# A helical minibinder against a YrdC-like domain

The target was a YrdC-like domain-containing protein from an unclassified member of the Elusimicrobiota, and the sequence used may be just one domain of it. Its binding site lay mostly on helices, with some neighbouring loops, and offered a nonpolar patch among charged side chains.

Target sequence: MVVETDRGRYNVCVIEYVIAQNPDDRIINRACKVLEKGGLVCLPTDSNWVVVADPASKAGVKSLYKLKKADPQKHFSVLCDTIAKAMEIAHIETTAFRLLKKKIPGHFTFIFRAKKSIIKYLEASKRDHEIGIRFPPCILVQRLIEAYGNVLLSTNITHEVLSIEDESVEIYGYLIGDTLSNTIGHVLDTGETEFAGPSTIVNLTDEANPVVVRRGAGDWD

Starting binder sequence: MVSEEILDAMYFILQKMKAILGKLRKLQRNGFDEEEFKEAIEELKEATKEFSELVEKYDEENQ

Predicted starting complex, target first:
């Protein structure tokens, strides 16, 4: 379903349906153009609906932080499709590399030491110099990252973000696009989505001593 | 067993080289930073040397 608003204002959120296992390239390319202009794109992942921005876009990063006004540092991760792209932004050595080969794509968030190339764009992680990276088992996310050519800064949609007090209200693409029409430029809606739940978080800043920070949907053992 | 470990190390270095090339392409496209460019070139030279050493080690193990 596509939601149209007043074209004369150009604060328009476009909602487009995509087939999760075979997304239309033209829709992916439109999402990439929103990201290039510093806009926000919303799509479902394996764990939740997320809003993504180009981490190299100051406007996009600022818009994401504004969405999470109270605590931006704890609510962001980077979505990635390949180990090579992750190595552009994070320190990943041979021990972590071997673990990643066995676990990705998967329901994990891996915490690494961030590289200078990403720190200069991410105000929230500046103090700890750590970054959470996800490799979702999600074709739509993989296709978007591949087409865009860069990792994407990501945060979850929550009832709080939507200003909905009743947490039993189901969150779906049309609700997001309507509620955040002035903030999100594009919603990629796959229809009914079964989420695997929160990711398993593993700290790999010391690769010799992995620390499981949270056990979630990813099978660490 | 030792040969598999060397191949795994070679594969790791290839990913590292791909990451460095990705950085170089972005620097050319998005505004050139001479310091970052020089750093990336040095990283690439180091990775190339490591890869060459691994190839030699692999060759020796299979003679």
């Amino acid at each position: 379903m596509v939601v149209e608003t007043d074209r004369g204002r150009y604060n328009v959120c476009v909602i487009e349906y995509v087939i999760a296992q075979n997304p239309d390239d033209r829709i992916i390319n439109r999402a990439c153009k929103v990201l290039e202009k510093g806009g926000l794109v919303c799509l479902p992942t394996d764990s939740n609906w997320v809003v993504v921005a180009d981490p190299a876009s100051k406007a996009g990063v600022k818009s994401l932080y504004k969405l999470k006004k109270a605590d931006p540092q704890k609510h962001f991760s980077v979505l990635c499709d390949t180990i090579a792209k992750a190595m552009e932004i994070a320190h990943i050595e041979t021990t972590a590399f071997r673990l990643l080969k066995k676990k990705i794509p998967g329901h994990f968030t891996f915490i690494f030491r961030a590289k200078k190339s990403i720190i200069k764009y991410l105000e929230a992680s500046k103090r700890d110099h750590e970054i959470g990276i996800r490799f979702p088992p999600c074709i739509l996310v993989q296709r978007l990252i591949e087409a865009y050519g860069n990792v994407l800064l990501s945060t979850n949609i929550t009832h709080e973000v939507l200003s909905i007090e009743d947490e039993s209200v189901e969150i779906y693409g049309y609700l997001i696009g309507d509620t955040l029409s002035n903030t999100i430029g594009h919603v990629l809606d796959t229809g009914e989505t079964e989420f695997a739940g929160p990711s398993t978080i593993v700290n790999l800043t010391d690769e010799a001593n992995p620390v499981v920070v949270r056990r979630g949907a990813g099978d660490w053992d | 067993m030792v040969s598999e470990e060397i191949l795994d190390a070679m594969y790791f270095i290839l990913q590292k080289m791909k990451a460095i090339l990705g950085k170089l392409r972005k620097l050319q496209r998005n505004g050139f930073d001479e310091e970052e460019f020089k750093e990336a070139i040095e990283e690439l030279k180091e990775a190339t040397k490591e890869f060459s050493e691994l190839v030699e080690k692999y060759d020796e193990e299979n003679q």

All structures and outcomes here came from computer prediction rather than measurement, so real binding may differ.

The binder was a 63-residue miniprotein with two helices. On the first, Tyr11, Phe12 and Gln15 gathered around the target's Phe97, while Lys16, Lys18 and Ala19 lay against the stretch holding the target's Ala84, Met87 and Glu88. On either side of this group, the binder's Asp8 formed a salt bridge with the target's Lys101, and its Lys26 formed one with the target's Glu88. On the second helix, Glu36 and Glu39 paired with the target's Lys120 and Lys116, respectively.

Each mutant was made from the best design so far, called the reference, and compared with it. Replacements always refer to binder positions.

## The second helix, away from the target

Ser52Ala came out about level with the reference in the prediction. Neither the serine nor the alanine kept up any contact with the target. Alanine generally suits a helix better than serine does, but that brought no visible advantage here, and the starting design remained the reference.

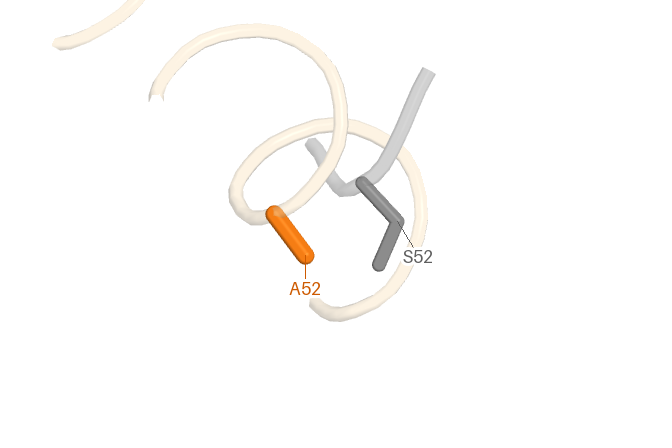
Ser52Ala, with no target residue near enough to draw; in the close-ups the old side chain is gray, the new one orange and target residues blue. These views use one predicted model apiece and draw its polar contacts as dashes; the description keeps to bonds found in a majority of the models.

## The first helix, from Phe97 to Glu88 of the target

Tyr11Ile + Phe12Arg underperformed in silico by a wide margin. In the reference, Tyr11 had rested on the target's Phe97, and Phe12 had nestled among the target's Met87, Ile92, Glu93, Thr94 and Phe97. The mutant could not be placed on the target with confidence, so its contacts were unknown. Exchanging a ring in largely nonpolar surroundings for a charged arginine was a plausible cause, although the two replacements could not be judged separately.

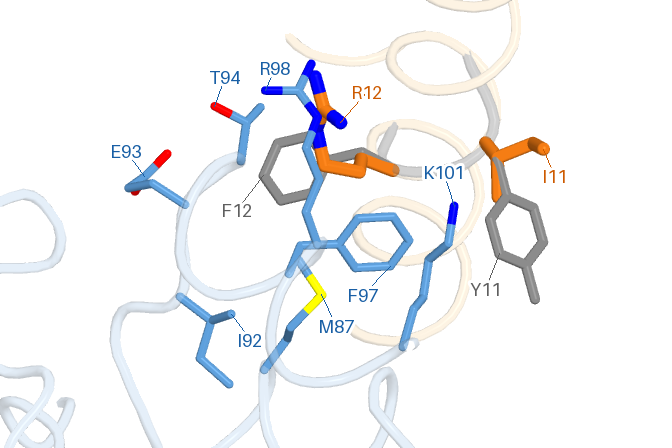
Tyr11Ile + Phe12Arg laid onto the earlier design's pose, with the target's Met87, Ile92, Glu93, Thr94, Phe97, Arg98 and Lys101.

With Lys26Tyr, the binder came out behind in the prediction. The lysine had paired with the target's Glu88 while leaning on Asn150 in a target loop, and the mutant yielded no dependable pose. Tyrosine has neither the positive charge nor the flexibility of lysine, so the loss of the salt bridge probably contributed.

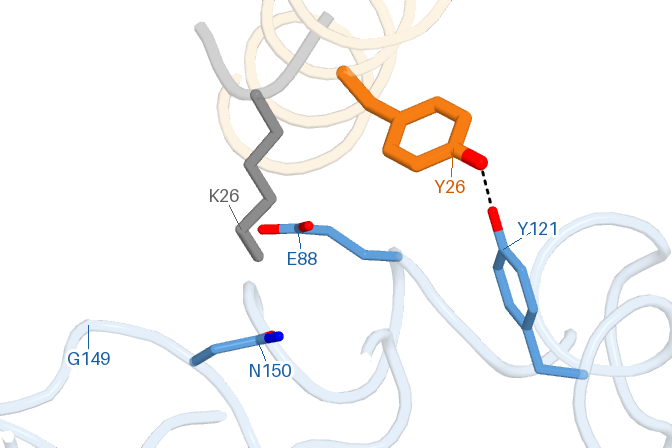
Lys26Tyr beside the target's Glu88, Tyr121, Gly149 and Asn150.

Gly22Pro fell far behind the reference in the prediction. The glycine had only grazed the target's Glu88, and with proline the binder's placement became uncertain. The likely trouble lay in the backbone: proline lacks the amide hydrogen needed for helical hydrogen bonding, and a kink here could have disturbed the helix that carried most of the interface.

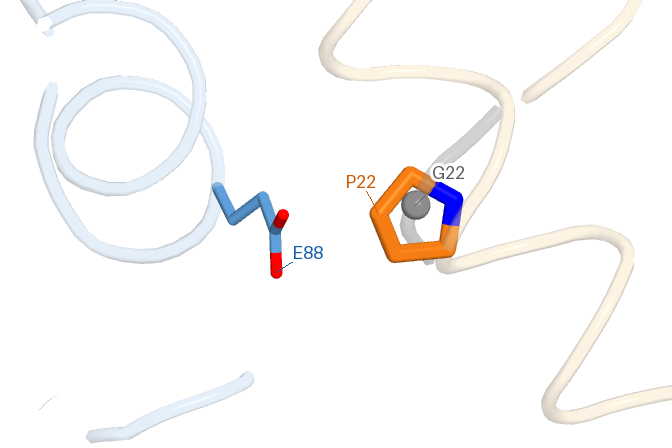
Gly22Pro near the target's Glu88.

Ala19Val also underperformed heavily in silico. The alanine's methyl group had sat against the target's Met87 and Glu88, whereas no reliable arrangement of the complex emerged with valine. Valine is only modestly larger, but it branches right next to the backbone. The result suggested that the helix approached the target too closely here to accept the extra bulk.

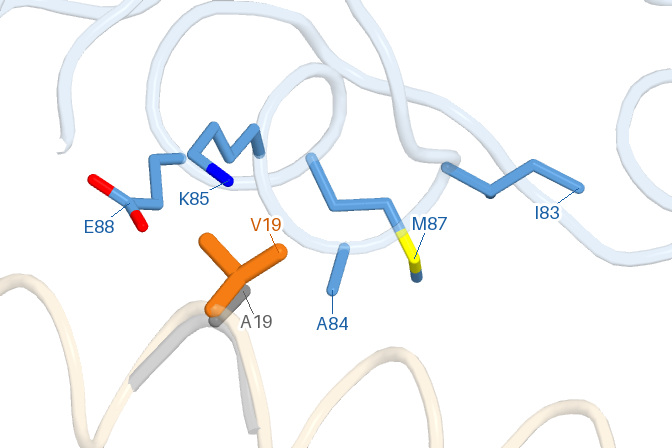
Ala19Val laid onto the earlier design's pose, with the target's Ile83, Ala84, Lys85, Met87 and Glu88.

## Around the target's Lys120 and Lys101

Glu36Arg came out behind in the prediction. The glutamate on the second helix had formed a salt bridge with the target's Lys120, and the arginine put a positive charge close to that same lysine. Losing an attraction, and probably adding a repulsion, offered a simple explanation.

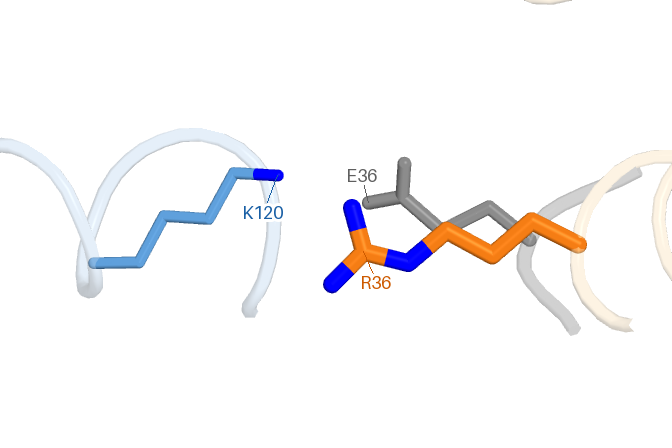
Glu36Arg next to the target's Lys120.

The double mutant Phe12Asp + Glu36Phe underperformed in silico, and the binder shifted on the target. Asp12 left the patch that phenylalanine had occupied and formed salt bridges with the target's Arg98 and Lys101. Phe36 rested on the target's Ser117, with no charge to offer Lys120.

In the new pose, the binder's Ile13 touched the target's Thr94, Lys16 hydrogen-bonded to that threonine, and Gln15 hydrogen-bonded to the target's Lys101. Meanwhile the binder's Asp8, Tyr11 and Lys18 lost their respective contacts with Lys101, Phe97 and Ala84. The new interactions apparently did not make up for the old ones, though the cost could not be divided between the replacements.

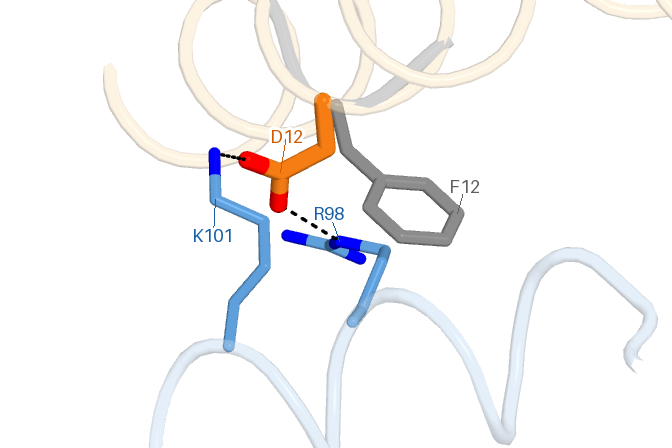
Phe12Asp, with the old binder laid onto the new pose, beside the target's Arg98 and Lys101.

Asp8Ser left the binder behind the reference in the prediction. The aspartate had paired with the target's Lys101, while the neutral serine merely brushed the target's Phe97. This suggested that an acidic partner for Lys101 was useful. The starting design was still the reference.

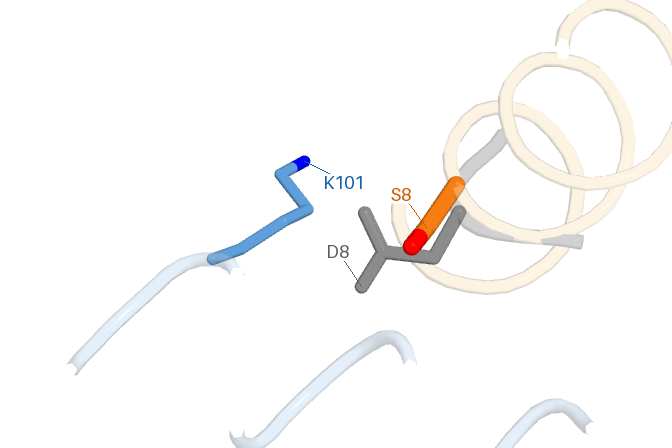
Asp8Ser near the target's Lys101.

## The first helix over the target's Glu88 and Phe97

Lys23Val outperformed the reference in silico. The lysine had made only glancing contact with the target's Glu88, but the valine settled against it. Nearby, the binder's Lys26 gained a hydrogen bond to the backbone of the target's Gly149.

A lysine near a glutamate might have looked worth keeping, yet this one had formed no salt bridge. Glutamate also has a short hydrocarbon stem, against which a compact nonpolar side chain may have fitted better. Val23 was carried forward in the new reference.

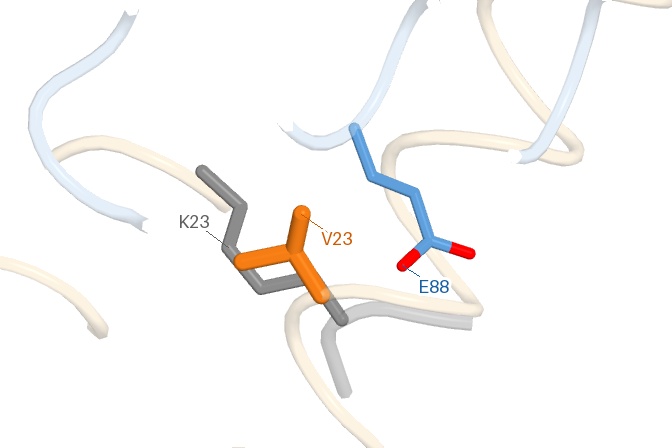
Lys23Val with the target's Glu88.

Tyr11Glu + Gln15Leu came out ahead in the prediction. Glu11 kept the contact that tyrosine had made with the target's Phe97 and added a salt bridge to the target's Lys101, so a ring was evidently not required at position 11. Leu15 lay on Phe97 as glutamine had, but presented a wholly nonpolar surface to it. Either change could have helped, and neither was tested alone. The mutant became the reference, with both replacements.

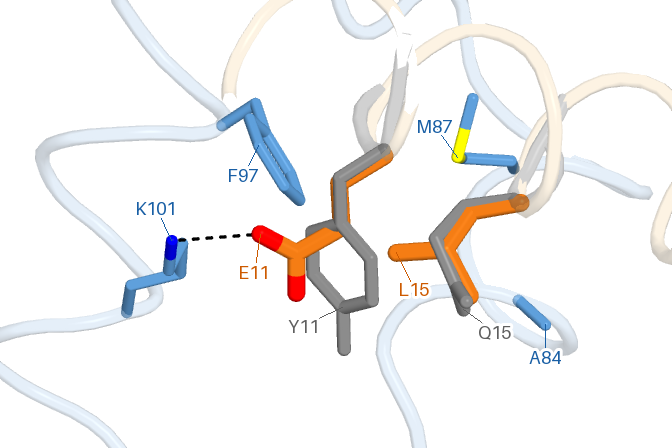
Tyr11Glu + Gln15Leu with the target's Ala84, Met87, Phe97 and Lys101.

Leu15Tyr then outperformed that design in silico. Where leucine had rested only on the target's Phe97, tyrosine extended across Ile83, Ala84 and Met87 as well. The broad ring probably covered this nonpolar surface more completely. The binder's Glu39 lost its close packing against the target's Lys116, although their salt bridge remained. The reference now carried Glu11, Tyr15 and Val23.

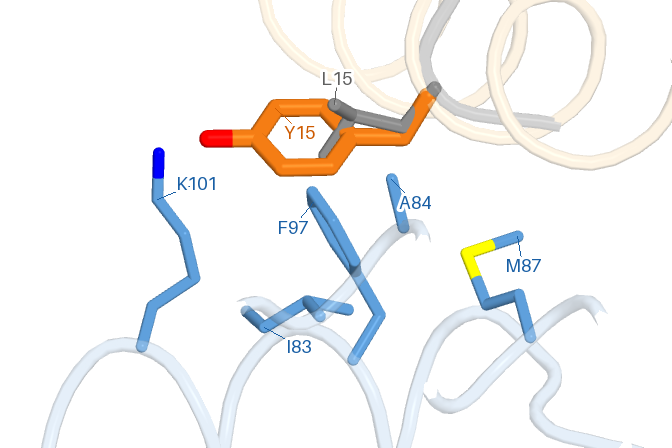
Leu15Tyr among the target's Ile83, Ala84, Met87, Phe97 and Lys101.

## Near the binder's two ends

Glu61Arg came out far behind in the prediction. Neither residue, near the end of the second helix, had any lasting contact with the target, but interactions changed elsewhere. The binder's Lys26 and Arg29 lost their hydrogen bonds to the target backbone at Gly149 and Tyr148, and Lys26 bonded to Asn150 instead. The binder's Glu39 went from a salt bridge to simple packing on the target's Lys116, and Glu36 came against the target's Ser117. The contacts did not explain how so remote a charge reversal had such a large effect.

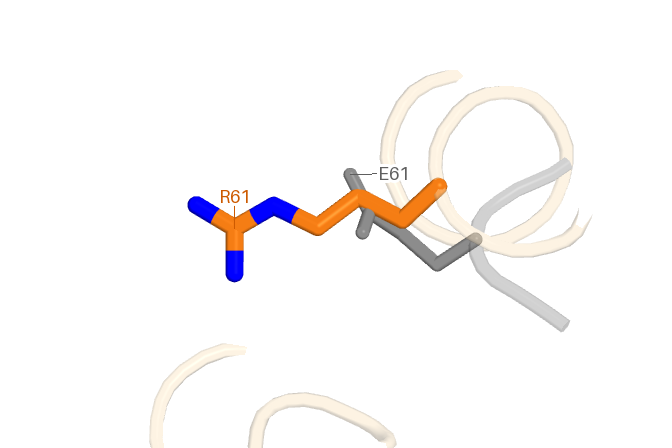
Glu61Arg, with no target residue close enough to be drawn.

Leu7Lys, early in the first helix, underperformed in silico. This position also stayed clear of the target before and after. The binder's Lys16 gained a salt bridge with the target's Glu93, Glu36 touched the target's Ser117, and Glu39 hydrogen-bonded to the target's His91. However, the binder's Lys26 and Arg29 lost their bonds to the target backbone, and Lys26 no longer leaned on Asn150. Those losses may have mattered, but their link to position 7 was unclear. Neither mutant was kept.

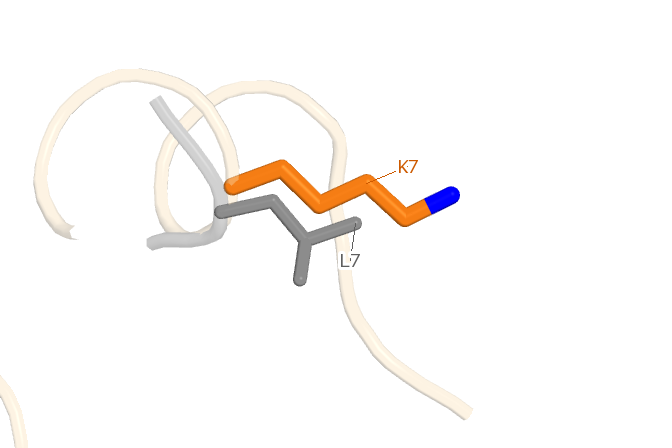
Leu7Lys, with no target residue within drawing range.

## Facing the target's Met87, Glu88 and Lys116

Ala19Asn landed far behind the reference in the prediction. Alanine had fitted against the target's Met87 and Glu88, and with asparagine, as with valine, no trustworthy pose was found. One of these replacements was polar and the other nonpolar, which pointed to size as the shared problem.

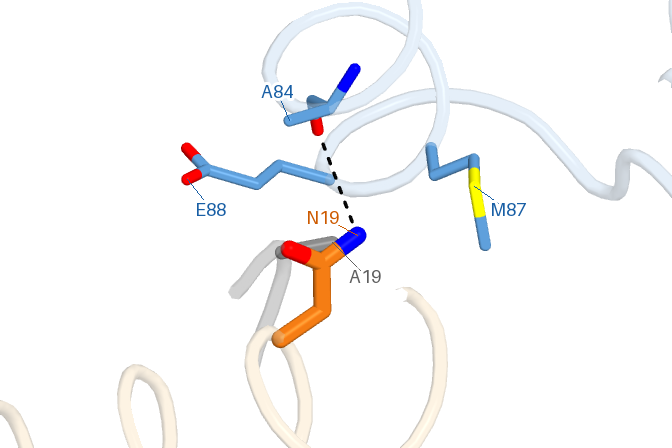
Ala19Asn with the target's Ala84, Met87 and Glu88.

Glu39Lys underperformed the reference in silico. The glutamate had formed a salt bridge with the target's Lys116, whereas the lysine found no steady partner. The binder's Tyr15 also lost touch with the target's Met87. As at position 36, removing an acid that faced a target lysine seemed to be costly.

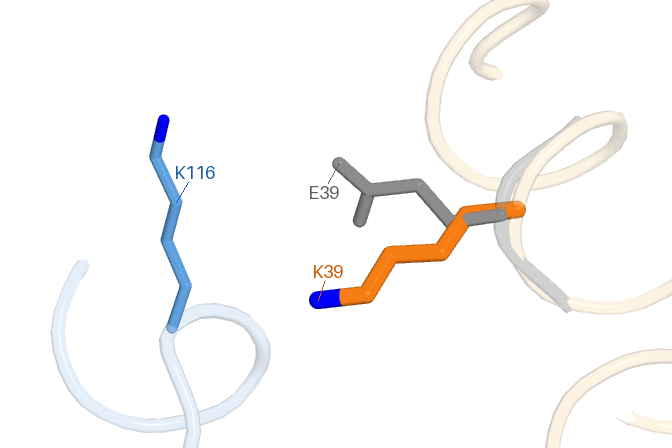
Glu39Lys near the target's Lys116.

Ala19Met came out far behind in the prediction. Methionine kept alanine's contacts with the target's Met87 and Glu88 and reached Ala84 too. But the binder's Tyr15 lost its hold on Ala84 and Met87, and Lys26 traded its hydrogen bond to the target's Gly149 backbone for one to Asn150. The longer side chain seemed to gain contact at its neighbours' expense, again suggesting a shortage of room. The reference stayed unchanged.

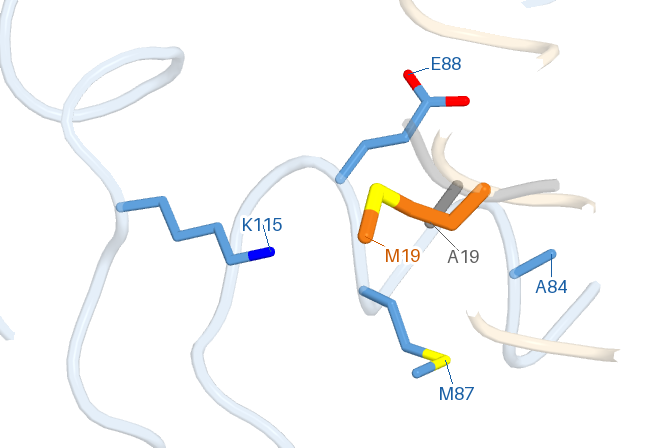
Ala19Met with the target's Ala84, Met87, Glu88 and Lys115.

## The whole interface

The best design overall was the one reached with Leu15Tyr, which differed from the start by Tyr11Glu + Gln15Tyr + Lys23Val. It came out far ahead of the starting binder in the prediction, and its interface was modelled with confidence.

Final binder sequence: MVSEEILDAMEFILYKMKAILGVLRKLQRNGFDEEEFKEAIEELKEATKEFSELVEKYDEENQ

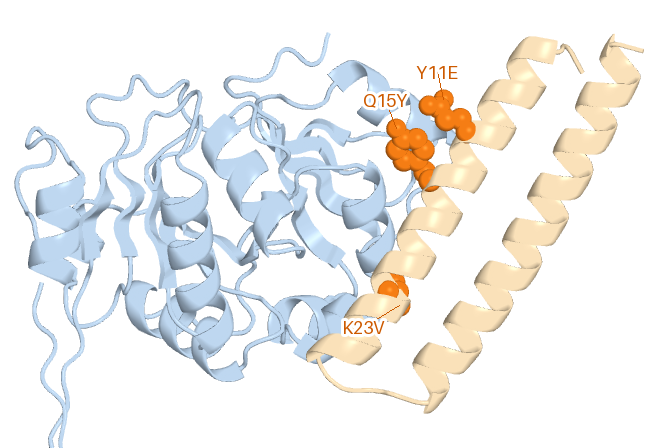
The final complex, with the target pale blue, the binder pale orange and the side chains that differ from the start shown as orange spheres.

At the centre of the interface, the predictions favored aromatic rings, with the binder's Phe12 and Tyr15 covering the target's surface around Met87 and Phe97. The evidence was direct for Tyr15, while Phe12 was only ever replaced in double mutants. Further along the helix, they favored a very small side chain at position 19 and a compact nonpolar one at 23, against the target's Glu88.

Around this centre, they favored complementary charges. Acidic residues near positions 8 and 11 suited the target's Lys101, with Glu11 supplying that salt bridge in the final model. The binder's Glu36 suited the target's Lys120, and Glu39, joined by Glu35, paired with Lys116. The binder's Lys26 met the target's Glu88 and, along with Arg29, hydrogen-bonded to the target backbone at Gly149 and Tyr148.

The predictions argued against anything larger than alanine at position 19, proline within the first helix, positive charges facing the target's lysines, and probably any charge at position 12. They also favored leaving Leu7 and Glu61 in place, even though neither had steady contact with the target.